# Substitutions in a minibinder against cyclic pyranopterin monophosphate synthase

The target is cyclic pyranopterin monophosphate synthase from *Campylobacter jejuni*.

Target sequence: MKLSHLDEKNHPKMVDVSDKNITSRIATASGMIYMSQEAFDVIKNNTAKKGPVLQTAIIAAIMGAKKTSEIIPMCHPLMLSKVETNIVEFVKECAFKLIVTVKCEGKTGVEMEALSGVSIGLLTIYDMIKAIDKSMRITDIVLESKEGGKSGKFVRS

Starting binder sequence: GETYEVLRGSIDYDATDEDGNPASHFVMTRYRVTEDDDGDDVEITPLESLEVLVDEDDLFNYPNL

A model of the two together, with the target as the first chain:
């Protein structure tokens, strides 16, 4: 929330609130990956052999959100209107947090798309750095918020 | 305070290109964030940014975007 919500004075609008269309659906998920100092420094300094890790993870998260119905058996294909991702570094913990927000106009929520985007983005970080650190830990993949459905708004406390 | 970086990537599938045709608008921006010791003030500074208009076929062919 805090890092995915840039104010209008500093920068581009956050994911728009639900528009007048009552079928607008928005969900945000997040997750963490923890690693060694060596792996963290390679990512932060953009010196990984396989290329730019965080940029690749952003692309993978977007692809994962779009392709959720191909992997999660009970999800139907959706036409997404927007995917926003943020990767936040935690220097003291040698970790990154991936935050994915998905917006769709439709009859079903997009929480699985947000969760899948987070999951695939974090796995991409792991894959690109695993030669340096096989002990990396992916954790805390959670739904942060969702809105636009019949049951109203959810926000993780 | 603390200083750290955030990499943001956003794609809007409801955008249009320069000719008015449907397109996807992808933006990727790196930010430096500085919080004071109390956490009350947050300064966000954009560093570098990439902006691309991409039709749907091109996005699938650009694995790094």
């Amino acid at each position: 929330m805090k890092l995915s919500h840039l104010d209008e004075k500093n920068h581009p609008k956050m994911v728009d609130v639900s528009d007048k269309n009552i079928t607008s659906r928005i969900a945000t998920a997040s997750g963490m990956i923890y690693m060694s100092q060596e792996a963290f420094d390679v990512i932060k300094n953009n010196t990984a052999k396989k290329g730019p890790v965080l940029q690749t993870a952003i692309i993978a998260a977007i692809m994962g959100a779009k392709k959720t119905s191909e992997i999660i058996p009970m999800c139907h294909p959706l036409m997404l209107s927007k995917v926003e991702t943020n990767i936040v570094e935690f220097v003291k913990e040698c970790a990154f947090k991936l935050i994915v927000t998905v917006k769709c106009e439709g009859k079903t929520g997009v929480e699985m798309e947000a969760l899948s985007g987070v999951s695939i983005g974090l796995l991409t970080i792991y894959d690109m750095i695993k030669a340096i650190d096989k002990s990396m830990r992916i954790t805390d993949i959670v739904l942060e918020s969702k809105e636009g459905g019949k049951s109203g708004k959810f926000v993780r406390s | 305070g603390e200083t750290y970086e955030v990499l943001r990537g956003s794609i809007d599938y409801d955008a249009t290109d320069e000719d008015g045709n449907p397109a996807s608008h992808f933006v990727m921006t790196r930010y430096r964030v500085t919080e004071d010791d109390d956490g009350d003030d947050v300064e966000i500074t954009p560093l570098e940014s990439l902006e691309v208009l991409v039709d749907e076929d091109d996005l699938f062919n650009y694995p790094n975007l």

Every structure here, and every gain, loss or tie in binding, is computed rather than measured.

## Y31F

Does Y31F improve the starting binder's fit to the target? No, predicted binding is essentially unchanged.

The substitution removes a hydroxyl from strand 3 of the binder. Neither ring keeps a lasting contact with the target, which may be why the hydroxyl matters so little. The starting design remains the current lead.

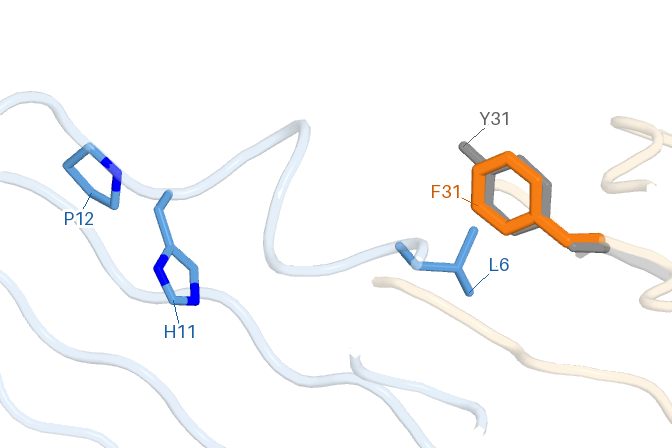
Y31F with target residues L6, H11 and P12, showing the old side chain in gray, the new one in orange and the target's residues in blue. In every panel, a dashed line is a polar contact in that particular model; the description keeps to bonds found in a majority of the models.

## S10T, E35I and F60W

Does the mutant with S10T, E35I and F60W lose or gain affinity relative to the current lead? It gains predicted affinity.

In the binder's helix, F60 has no stable partner, whereas the larger W60 lies against target I59, A60 and M63. The binder shifts its position, and its L59 meets target I59 and I62. On strand 1, position 10 trades target E84 for K82, while position 35 on strand 3 stays out of the interface. Better coverage of a hydrophobic target helix is a plausible cause, though the substitutions arrive together. All three are carried forward.

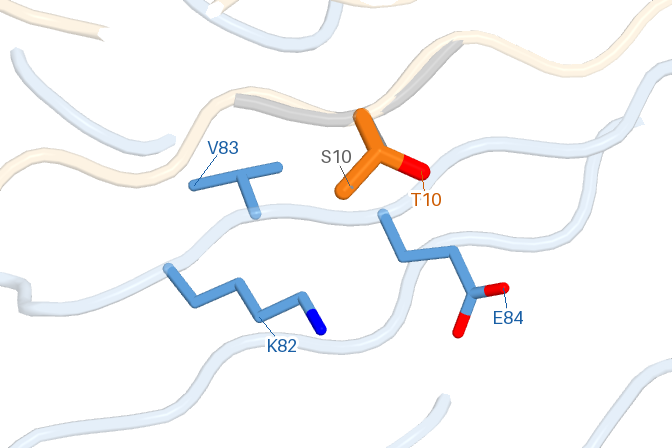
S10T with target residues K82, V83 and E84.

## Y13E

Should the Y13E mutant bind worse than the current lead? Yes, it is predicted to bind far worse, and it is dropped.

Binder Y13, in the loop after strand 1, rests against target K66, L80 and S81 and forms a backbone hydrogen bond with S81. Glutamate replaces all this with a salt bridge to K66. The binder moves, and its I11 loses backbone pairing with target V83. The charge pair apparently cannot make up for loosening this end of the strand.

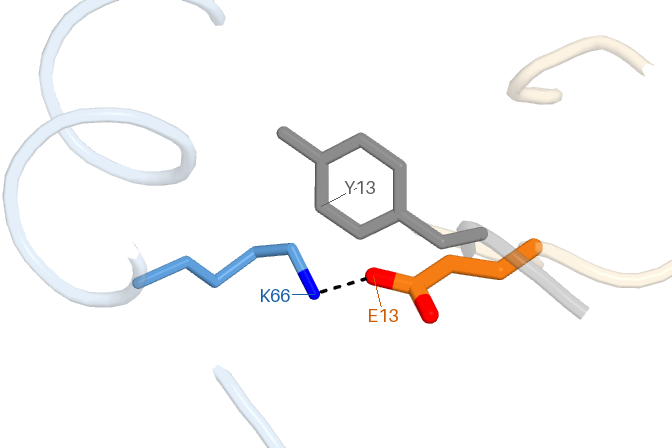
Y13E with target K66, the old binder superimposed on the new pose.

## T10S, V42P and W60F

If a mutant with T10S, V42P and W60F were built, would it beat the current lead? Probably not; it is predicted to fall slightly short, so the lead stays.

Binder F60 still reaches target I59 and M63 but misses A60, and binder L59 lets go of target I59. Position 10 returns from target K82 to E84. On strand 4, proline loses valine's contact with target H5, and it generally suits strands poorly. Any of these could account for the small decline.

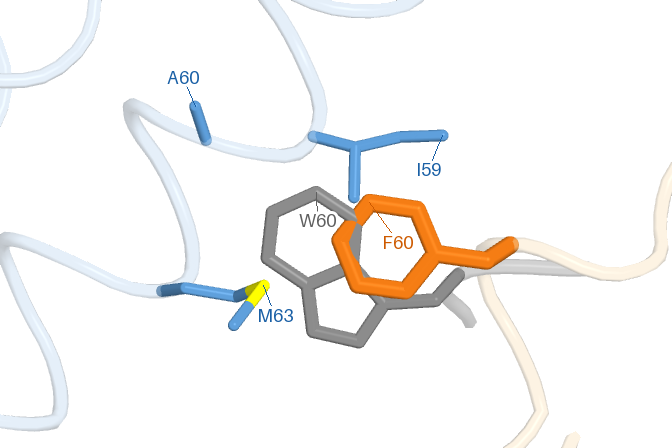
W60F with target residues I59, A60 and M63.

## E5R, E51D and E56D

Do E5R, E51D and E56D improve complementarity at the interface? Yes, modelled binding improves.

On binder strand 1, E5 sits close to another negative charge, target E89. Arginine keeps the backbone pairing there, forms a salt bridge with E89 and adds a hydrogen bond to the backbone of target K44. In the binder's helix, the shorter D56 retains a salt bridge to target K66 with less packing, and position 51 on strand 4 has no lasting target contact either way. The charge reversal is the likeliest contributor, but it is not tested alone. All three substitutions join the current lead.

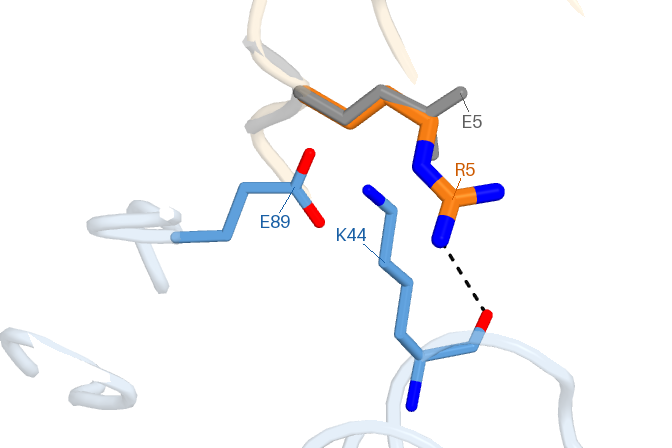
E5R with target residues K44 and E89.

## D40K

Does D40K lose or gain affinity relative to the current lead? Neither, according to the prediction.

This binder loop position holds no persistent contact with the target as either aspartate or lysine. Reversing a charge away from the interface seems to count for little, and D40 stays.

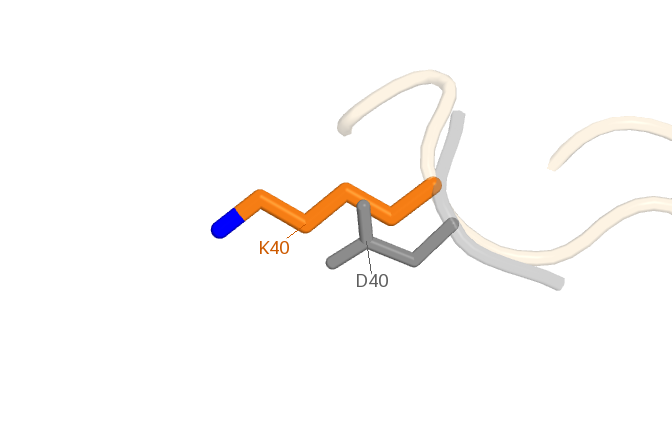
D40K, with no target residue near enough to be drawn.

## R8Y, T10N and Y13F

Should the mutant with R8Y, T10N and Y13F bind worse than the current lead? No, it is expected to bind about as well.

Binder F13 preserves tyrosine's packing and its backbone bond to target S81, and also reaches target V83, suggesting that the hydroxyl is dispensable. Binder Y8 still touches target E84 but gives up arginine's salt bridge and its contact with N86. Binder N10 lies against target K82, as threonine does. Small gains and losses may cancel, and none of the substitutions is kept.

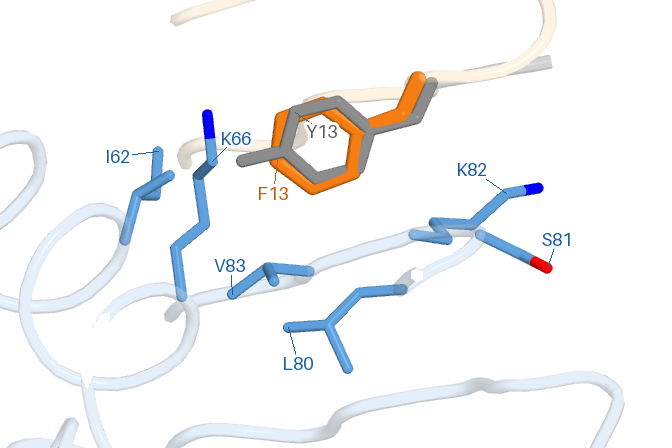
Y13F with target residues including K66, L80, S81 and V83.

## R5E, Y13V and R30L

Would a mutant with R5E, Y13V and R30L beat the current lead at binding? Probably not; the prediction puts them even, and the lead is retained.

Binder E5 again faces the like charge of target E89, but it finds a salt bridge with target K44. Binder V13 loses tyrosine's packing against target K66 and L80 yet holds the backbone bond to S81. On strand 3, position 30 gives up only a glancing contact with target Q55.

The tie suggests that arginine is not essential at position 5. Set beside Y13E, it also suggests that an uncharged residue that preserves backbone pairing matters more at position 13 than a ring does.

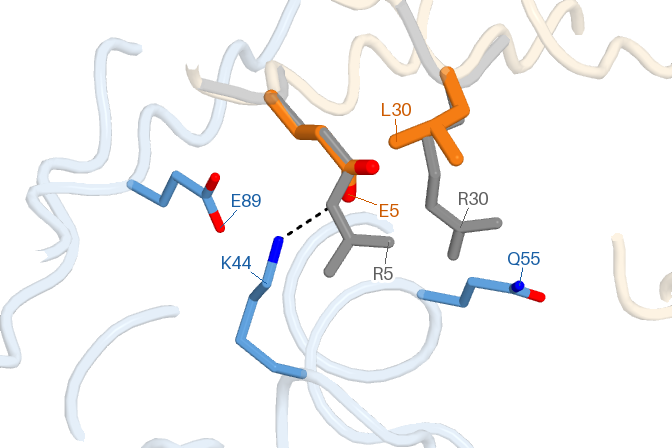
R5E and R30L with target residues K44, Q55 and E89.

## L7I

Does L7I improve complementarity with the target? No, computed binding is about the same.

On binder strand 1, both isomers nestle against target L54, Q55 and I58 and pair with the backbone of I87. Isoleucine adds packing against I87, while binder F26 loses touch with target I58. The site appears to accept either branched hydrophobic shape, and L7 stays.

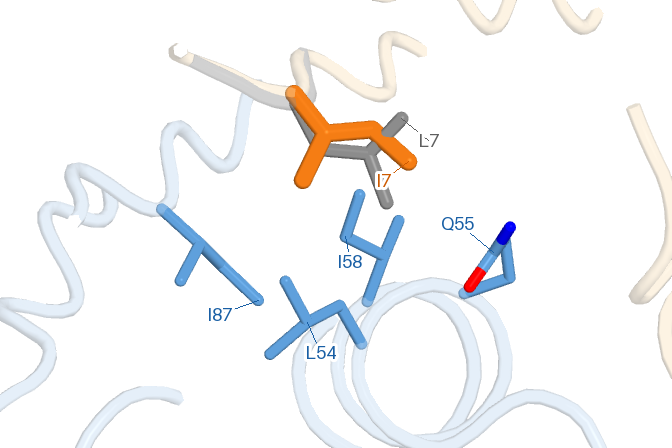
L7I with target residues L54, Q55, I58 and I87.

## V6W, D12R and N64W

Do V6W, D12R and N64W together raise or lower affinity? The mutant loses predicted affinity against the current lead and is set aside.

On strand 1, binder D12 only grazes target S81 and K82, and arginine puts a positive charge beside that lysine. Binder W6 keeps valine's contact with target V88 and hydrogen-bonds to N86. In the binder's tail, W64 spreads over target P52, T56 and I59, where asparagine merely brushes P52.

However, the salt bridges from binder R5 to target E89 and from binder R8 to target E84 disappear. Repulsion and lost charge pairs may outweigh the added packing, though no single substitution can be blamed.

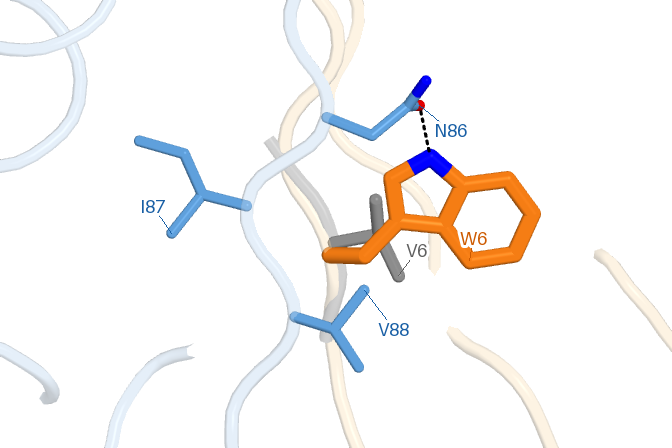
V6W with target residues N86, I87 and V88, the old binder superimposed on the new pose.

## F26Y

Should F26Y bind the target worse than the current lead? Yes, its predicted binding is worse, so F26 stays.

From binder strand 3, either ring lies on target I58 and I62. The added hydroxyl gains no hydrogen bond with the target, and placing it near these nonpolar side chains may be costly. Binder M28 also loses target I58, and binder R5 loses its hydrogen bond to target K44 and one to E89.

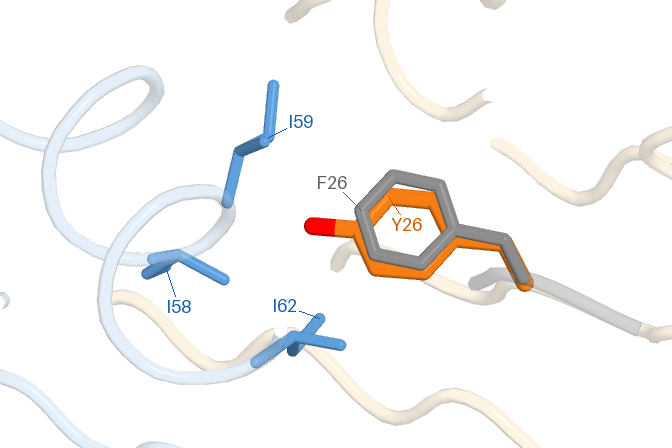
F26Y with target residues I58, I59 and I62.

## R8N, T10L and W60V

If built, would the mutant with R8N, T10L and W60V outdo the current lead? Probably not; it is predicted to fall far short, and it is discarded.

Binder V60 loses tryptophan's contacts with target I59, A60 and M63, presumably because it is too short. Binder N8 exchanges the salt bridge to target E84 for hydrogen bonds with E84, N86 and the backbone of T85, and position 10 moves from target K82 to E84. Since the mutant containing R8Y loses the same bridge at no overall cost, uncovering the target helix is the stronger suspect, though the strand substitutions may contribute.

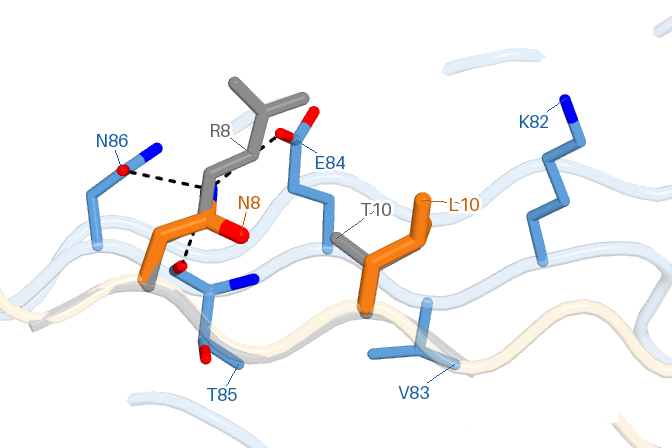
R8N and T10L with target residues K82 through N86.

## T10S

Does T10S alone improve the fit at the interface? No, modelled binding hardly changes, and T10 stays.

Without threonine's methyl group, binder position 10 again contacts target E84 in place of K82. The tie suggests that the earlier mutants exchanging serine and threonine owe their outcomes mainly to their other substitutions, with position 60 common to both.

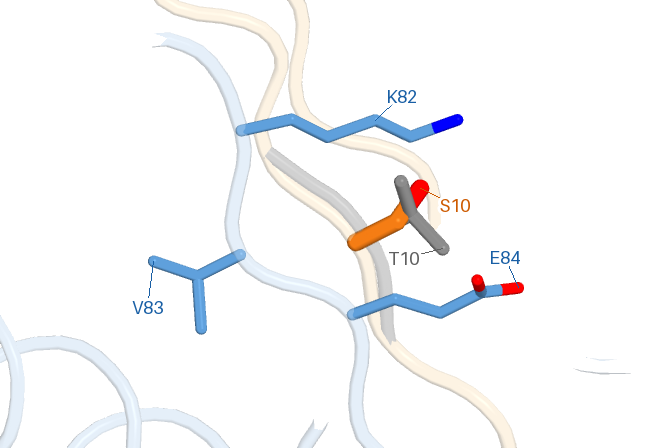
T10S with target residues K82, V83 and E84, the old binder superimposed on the new pose.

## R5A, D56Q and L65Y

Does the mutant with R5A, D56Q and L65Y gain or lose affinity relative to the current lead? It is predicted to lose affinity and is not kept.

Binder A5 preserves backbone pairing with target E89 but loses the salt bridge and the hydrogen bond to target K44. Binder Q56 offers target K66 a neutral hydrogen bond in place of a salt bridge. At the binder's end, Y65 loses leucine's faint contact with target Q55. Removing charge pairs at both ends of the interface is a reasonable explanation, although their shares cannot be separated.

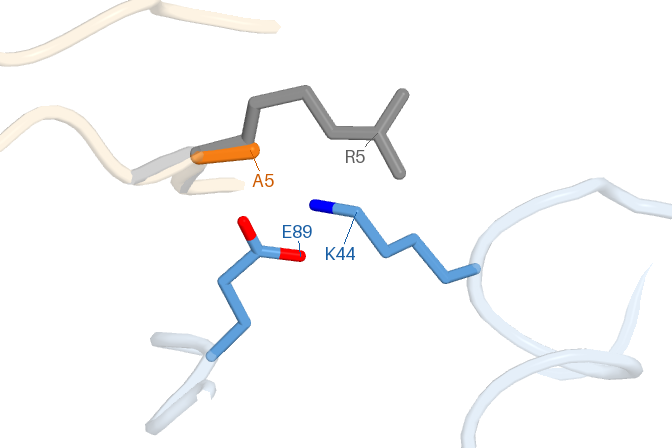
R5A with target residues K44 and E89.

## P63V

Should the P63V mutant bind worse than the current lead? No, it is predicted to bind slightly better.

In the binder's tail, P63 only skims target P52, Q55, T56 and I59, whereas valine settles against P52 and I59. Firmer hydrophobic contact may explain the small gain, perhaps partly offset by binder W60 losing target M63. P63V is carried forward.

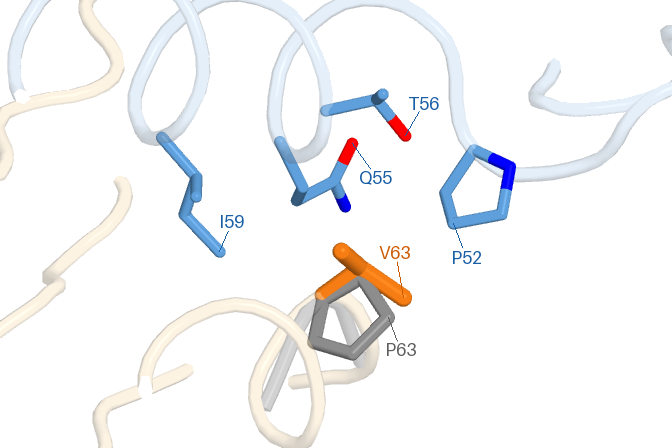
P63V with target residues P52, Q55, T56 and I59, the old binder superimposed on the new pose.

## What the predictions favor

The best design combines E5R, S10T, E35I, E51D, E56D, F60W and P63V. Its interface is modelled with confidence, and its predicted binding is far better than that of the starting binder.

Final binder sequence: GETYRVLRGTIDYDATDEDGNPASHFVMTRYRVTIDDDGDDVEITPLESLDVLVDDDDLWNYVNL

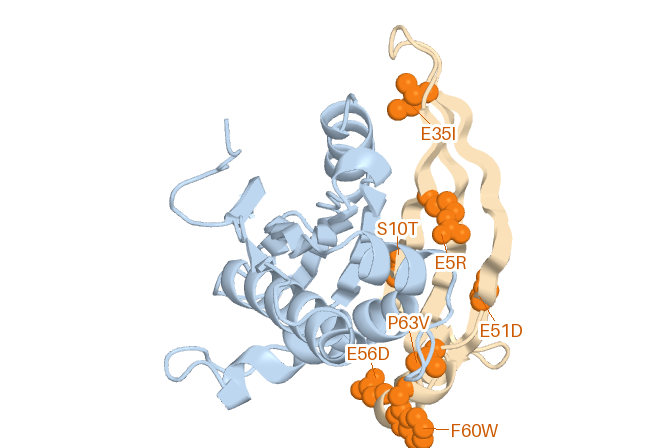
The final complex, with the target in pale blue, the binder in pale orange and the side chains that differ from the start as orange spheres.

The predictions favor a binder that lays a strand along the target's own, with the backbones of binder positions 5, 7, 9, 11 and 13 bonded to target E89, I87, T85, V83 and S81. Tyrosine suits position 13, and mutants containing phenylalanine or valine there hold level.

They also favor hydrophobic cover for the neighboring target helix around I58, I59 and I62. The binder supplies it with leucine or isoleucine at position 7, along with I11, F26, M28 and L59, and V63 adds a little. Tryptophan at position 60 accompanies better outcomes, although it is not a steady contact in the final model.

Around this core, the favored design pairs binder R5, R8 and D56 with target E89, E84 and K66, though some mutants lose the bridge at position 5 or 8 and still tie. The predictions argue most directly against glutamate at binder position 13 and tyrosine at 26. More tentatively, since the evidence comes from combined substitutions, they disfavor a small side chain at 60, a positive charge at 12 beside target K82, and neutralizing positions 5 and 56 together.